The target is an HTH marR-type domain-containing protein from Bacillales.

Target sequence: MNDTRKQQVIEMYRQIDELDLLFTKYFTELNEFELSYQQEQMLLLFKRQDTWTTTEIATKMNISKSAVSQVLKVLEQREFVQKEKNPDNLRESFIRLGPIGMAYSKQIDAIEERLAEEMFSVLEDDEMTMINRSLALMIKKFK

Starting minibinder sequence: MVLLMRFMSLRGLVYRLDELNGKDYELTPEQIKEIMNVIQNLTRKQFAEFKERVIEEVGGKDYTDDDVADAMIRIARELL

Computed backbone of the complex, before any changes:
């Protein structure tokens, strides 16, 4: 990687860090949930699929089933998730959002809508296309 | 979008320390992994404070690569 590209990558990381600070400061609605990064990662899986098994979560997040169970125990105690009986596999329950998890999910929807209107709207159509194309190229390389 | 990759934010923080200290910090993959294992347990608010405290302690000071990594781990643990 040449020096110019190295500096571009460095600048990209610095800007991502600045965006993270701005999101935390500007969109405070999520602070009340007091979720760790890993807890949020796990809850956001329910945007992709309504129910999950512990095995599916462990595979998706690339962590052990024991680690998943430990995080789910805390999330269940705080009503972010709830367990349902799995009639096809009595050793492993289905996991779904609980009442607080559904409130979190609705807040995520609202924040994503605000981001589209307030932050991504500063980009021209071709800039947005270029970002999506660039991300797709990197994803394809490492699949 | 609301959950940005904390790894990339950590890399940004290290590059900011490079600028402040006139150095080219290179943390090992093992050090990065250990830091990530701790900071993944921080809330959004705690992670913002973590970054502020790291800059306050390390910025403008003669820290080695190992000193930076050790400081990050300690500060993250103090915030938990």
């Amino acid at each position: 990687m040449n020096d110019t590209r190295k500096q571009q990558v460095i600048e990209m990381y610095r800007q991502i860090d600045e965006l993270d600070l701005l999101f935390t400061k500007y969109f405070t609605e999520l602070n009340e949930f007091e979720l760790s990064y890993q807890q949020e990662q796990m809850l956001l899986l329910f945007k992709r699929q309504d129910t999950w098994t512990t095995t599916e979560i462990a595979t998706k997040m690339n962590i052990s089933k024991s680690a998943v169970s430990q995080v789910l125990k805390v999330l269940e105690q705080r009503e972010f998730v709830q367990k349902e009986k799995n009639p096809d596999n009595l050793r492993e329950s289905f996991i779904r959002l609980g009442p607080i998890g559904m409130a979190y999910s609705k807040q995520i929807d609202a924040i994503e809508e605000r981001l589209a209107e307030e932050m991504f709207s500063v980009l021209e159509d071709d800039e947005m296309t270029m970002i999506n194309r660039s991300l797709a190229l990197m994803i394809k390389k490492f699949k | 979008m609301v959950l940005l990759m904390r790894f990339m934010s950590l890399r940004g923080l290290v590059y900011r320390l490079d600028e402040l200290n006139g150095k080219d910090y290179e943390l090992t993959p093992e050090q990065i992994k250990e830091i990530m294992n701790v900071i993944q347990n921080l809330t959004r608010k705690q992670f913002a404070e973590f970054k502020e405290r790291v800059i306050e302690e390390v910025g403008g000071k003669d820290y080695t690569d190992d000193d930076v990594a050790d400081a990050m781990i300690r500060i993250a643990r103090e915030l938990l």

All structures and effects on binding described here come from computation, not experiment.

The first variant makes the binder changes R6V and D24A, and predicted affinity stays about level. Valine at position 6, in helix 1, rests against target Y37 as arginine did, which suggests that this contact needs no positive charge. Binder position 24 lies in a loop and makes no lasting contact either way. The starting design remains the template, the design on which further changes are made.

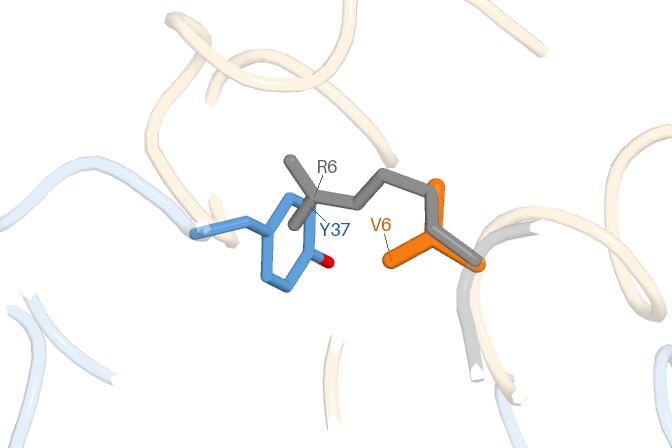
R6V beside target Y37, with the old side chain in gray, the new one in orange and the target in blue. Throughout, dashed lines are the polar contacts of just the one model drawn; some don't hold up in repeat predictions, and the text doesn't count them.

With N41Y and K45E, the modelled interaction gets much weaker. In the template, N41 of helix 2 only grazes target S36 and Q38, and K45 of helix 3 only grazes target T24. The variant cannot be placed reliably on the target, and such light contacts do not explain the loss. Neither change is kept.

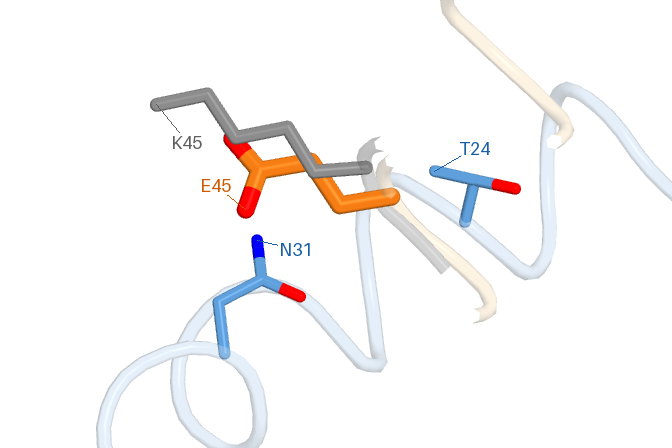
K45E, shown with target T24 and N31.

Pairing R6L with Y15R, both in helix 1, raises predicted affinity. Leucine keeps the contact with target Y37. At binder position 15, tyrosine lay against target I10 and Y13; arginine retains Y13 and forms a salt bridge with D17. The binder also shifts, and its V2 takes over contacts with target E40 and L44 from L3. Charge pairing is a plausible cause of the gain, though the two changes are not separated here. This variant becomes the template.

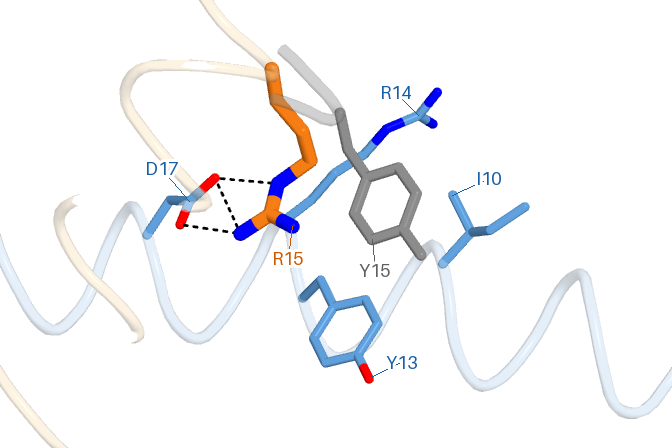
Y15R among target I10, Y13, R14 and D17.

A variant carrying L6V, G12Y and R15W is predicted to bind about as well as the template. Valine still meets target Y37. Tyrosine reaches target Y13, R14 and D17, where glycine hardly made contact, while tryptophan leans on target I10 and gives up the D17 salt bridge. New packing may be offsetting the lost charge pair. The template stays as it is.

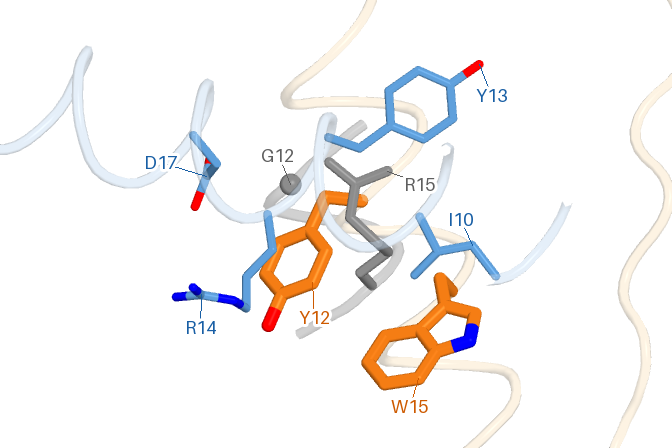
G12Y and R15W with target I10, Y13, R14 and D17.

G12R on its own is expected to help. Glycine at this helix 1 position only brushed target D17. Arginine forms salt bridges with target D17 and D20, donates a hydrogen bond to the D17 backbone and lies against L21. These aspartates are about a helical turn apart, so a long, positively charged side chain can engage both, which probably accounts for the gain. R12 joins the template.

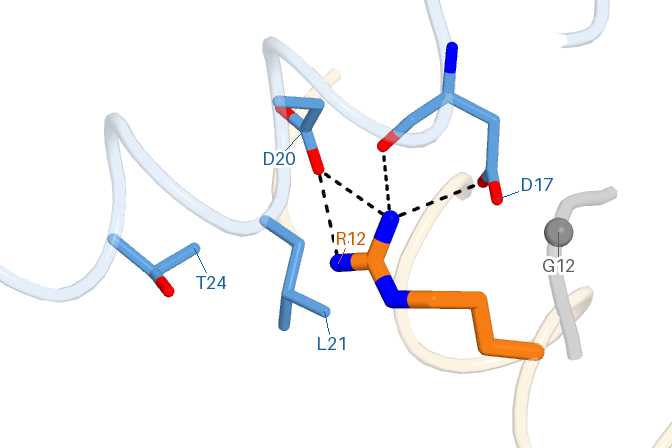
G12R with target D17, D20, L21 and T24.

When V2E, L3G and M5K are made together, predicted affinity falls steeply. In the template, V2 touches target Y37, E40 and L44, L3 touches Y37 and Q41, and M5 touches F23, T24 and F27. No dependable bound structure emerges for the variant. Replacing three nonpolar side chains with two charges and a glycine may both remove packing and loosen helix 1, but no single change can be blamed. All three are dropped.

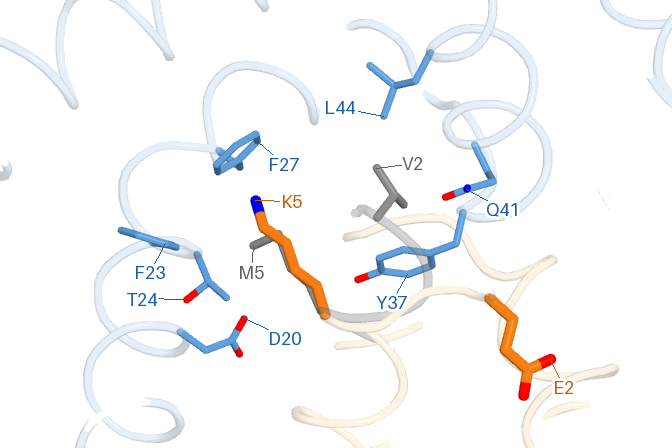
V2E and M5K overlaid on the template's pose, near target residues including F23, F27, Y37 and L44.

The combination of M5H, M8F and Q40M makes the modelled interaction stronger. Histidine leaves methionine's patch of target F23, T24 and F27 and instead hydrogen-bonds to D20. Phenylalanine, also in helix 1, keeps target I16 and D17 but no longer touches D20. In helix 2, M40 preserves the backbone hydrogen bonds to target Y37 and Q38 and adds packing against Y37. A polar partner for the aspartate and more cover for the tyrosine could each contribute. All three changes enter the template.

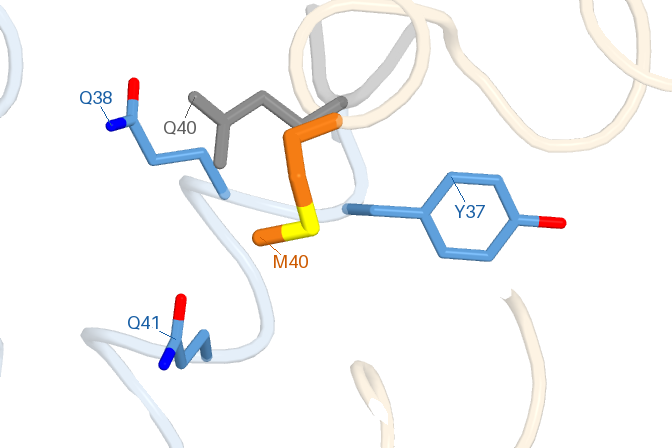
Q40M next to target Y37, Q38 and Q41.

I39W, in helix 2, is expected to hurt. Isoleucine and tryptophan both make only marginal contact with target Y37, so the larger ring adds no packing of its own. The contacts leave the decline unexplained, and the template keeps I39.

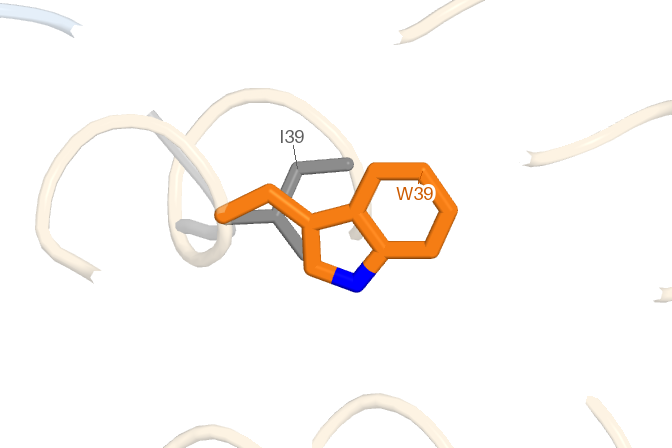
I39W, with no target residue near enough to draw.

L42M leaves predicted affinity essentially unchanged. This loop residue hydrogen-bonds to target Y37 backbone to backbone, before and after. Either side chain allows that bond, which probably explains the tolerance. L42 stays.

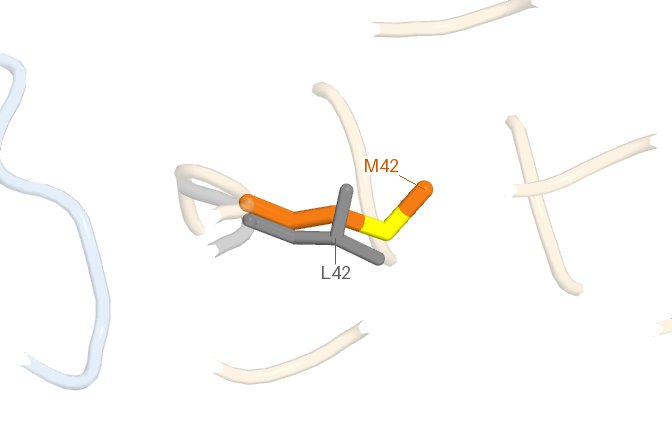
L42M, with no target residue in drawing range.

With F8V and R44E, the design is predicted to bind worse. The smaller valine loses target I16 and touches D17 and D20. In helix 3, R44 lay along target L30, N31 and Y37 and formed a salt bridge with E40. Glutamate keeps N31 and hydrogen-bonds to Y37, but cannot form that bridge with another acid. Lost nonpolar packing, lost charge pairing or both may be responsible, and neither change is adopted.

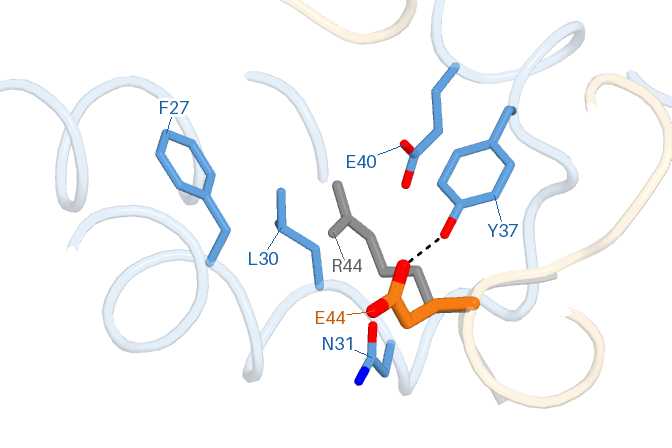
R44E among target F27, L30, N31, Y37 and E40.

H5M, R15Y and I35V together weaken the modelled interaction greatly. Methionine returns to target F23, T24 and F27 at the expense of the hydrogen bond to D20. Tyrosine loses the salt bridge to target D17 and finds no stable partner, while binder position 35, in helix 2, has none in either form. The result suggests that polar contacts with the aspartates are worth more than the recovered packing, although an effect of I35V on the fold cannot be excluded. The template is retained.

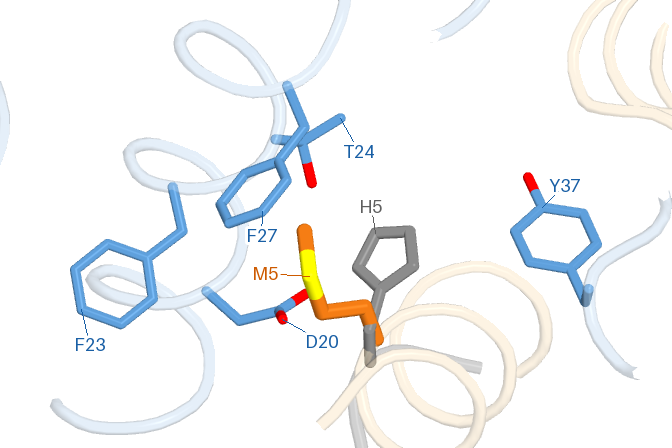
H5M with target D20, F23, T24, F27 and Y37.

After the single change T43I, predicted affinity drops sharply. Threonine sits in the loop before helix 3, against target L35, and with isoleucine the binder has no trustworthy placement. Both side chains branch near the backbone, but isoleucine is bulkier and lacks a hydroxyl. The loop may need a small or polar residue here, though the contacts cannot establish this. T43 remains.

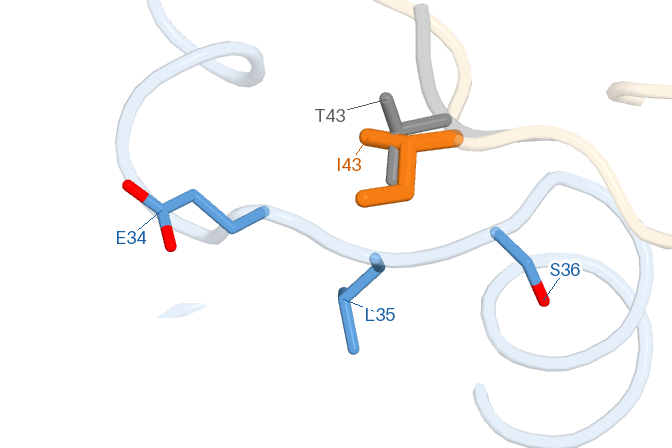
T43I overlaid on the template's pose, beside target E34, L35 and S36.

The variant with V2W and F47W is predicted to bind far worse. W2 trades valine's contact with target Y37 for F27, E40, Q41 and L44. In helix 3, W47 only skims the target Y37 that phenylalanine rested on, and binder M40 loses its packing there too. Reaching more residues apparently does not make up for loosening the cluster around this tyrosine. Both changes are discarded.

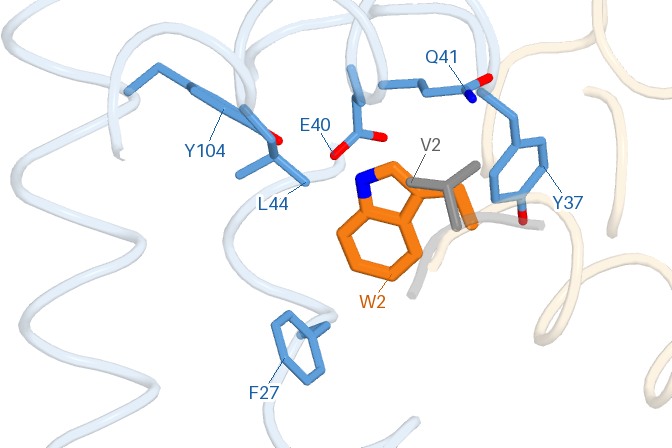
V2W with target F27, Y37, E40, Q41, L44 and Y104.

R12G is expected to hurt a great deal. Glycine gives up the salt bridges to target D17 and D20, the hydrogen bond to the D17 backbone and the contact with L21. Binder R11 picks up target D17 and binder S9 picks up D20, but these seem to be poor substitutes. Adding and removing this arginine, each as a lone change, point to the same preference, and the template keeps R12.

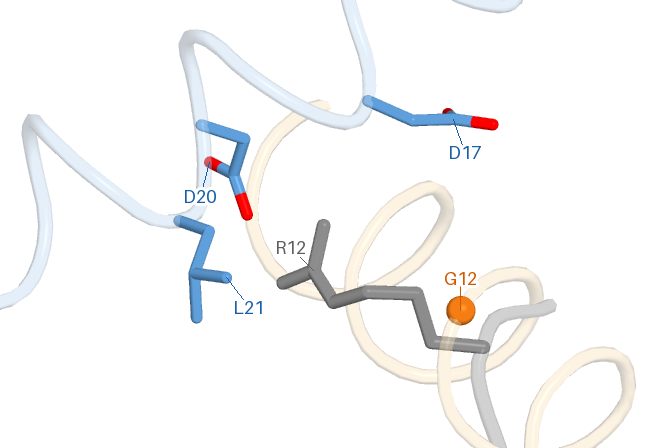
R12G facing target D17, D20 and L21.

For M1I, H5K and M40L, predicted affinity falls a long way. The binder's first residue loses a faint contact with target F27, and L40 keeps the same partners as methionine. Lysine forms a salt bridge with target D20, hydrogen-bonds to its backbone and to T24, and touches F27. Elsewhere, binder F8 loses target D17. These mostly favorable-looking contacts do not account for the result, a reminder that a new salt bridge guarantees nothing. None of the changes is carried forward.

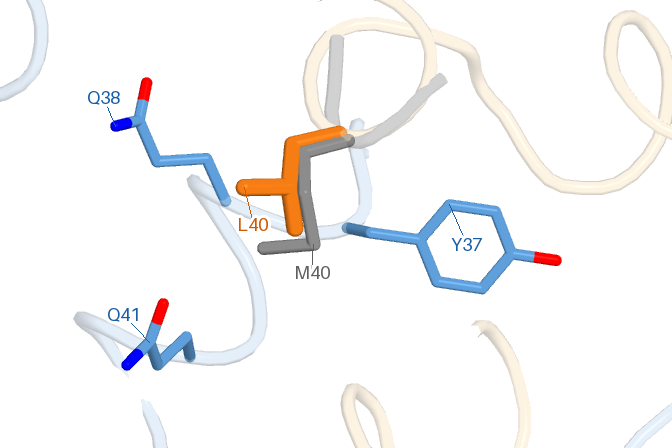
M40L alongside target Y37, Q38 and Q41.

Combining F8Y, T43Q and F47Q leaves the modelled interaction much weaker. Tyrosine loses phenylalanine's hold on target I16 and D17, and Q47 scarcely reaches target Y37. Q43 keeps target L35 and adds a hydrogen bond to the E34 backbone. Binder V2 also leaves target Y37, and R12 loses its hydrogen bond to the D17 backbone. Losses around both the aspartates and the tyrosine probably outweigh the new bond, and the template stands.

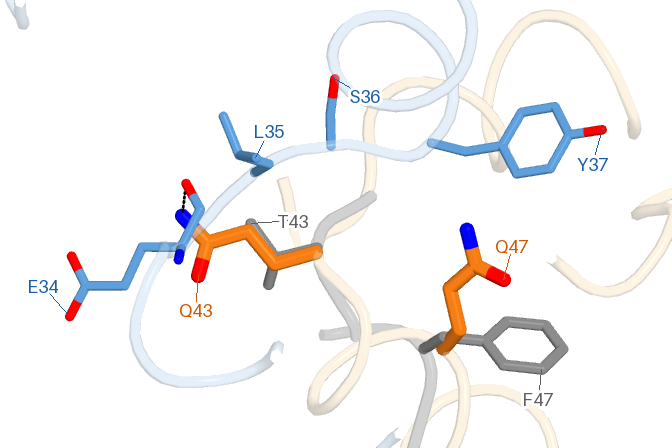
T43Q and F47Q with target E34, L35, S36 and Y37.

The best design overall carries M5H, R6L, M8F, G12R, Y15R and Q40M. It is predicted to bind far better than the starting design, and its interface is modelled with confidence.

Final sequence: MVLLHLFFSLRRLVRRLDELNGKDYELTPEQIKEIMNVIMNLTRKQFAEFKERVIEEVGGKDYTDDDVADAMIRIARELL

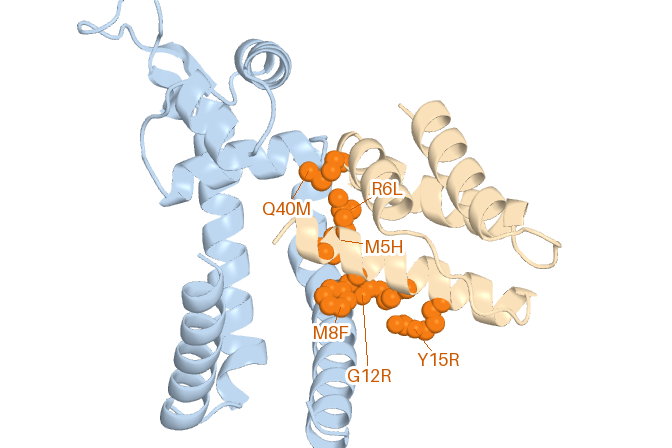
The whole final complex, with the target in pale blue, the binder in pale orange and side chains that differ from the start as orange spheres.

The predictions favor a binder that engages two regions of this target. One is the acidic pair D17 and D20, met by binder helix 1. Arginine at position 12 has the clearest support, since it pairs with both aspartates and is tested alone. Arginine at 15, a hydrogen-bonding histidine at 5 and phenylalanine at 8, against target I16, are also favored, though their evidence comes from combined changes.

The other region centers on target Y37. Here the predictions favor nonpolar side chains around the tyrosine, supplied by binder V2, L6, M40 and F47, together with backbone hydrogen bonds from positions 40 and 42. Beside them, binder T43 meets target L35, and the positive R44 pairs with target E40. Position 42 tolerates methionine, and position 6 appears to accept valine.

The single changes to avoid, by these predictions, are glycine at 12, tryptophan at 39 and isoleucine at 43. Combined changes also argue, less directly, against charging the start of helix 1, putting acids at 44 or 45, and disturbing the packing around target Y37 with bulkier or polar side chains.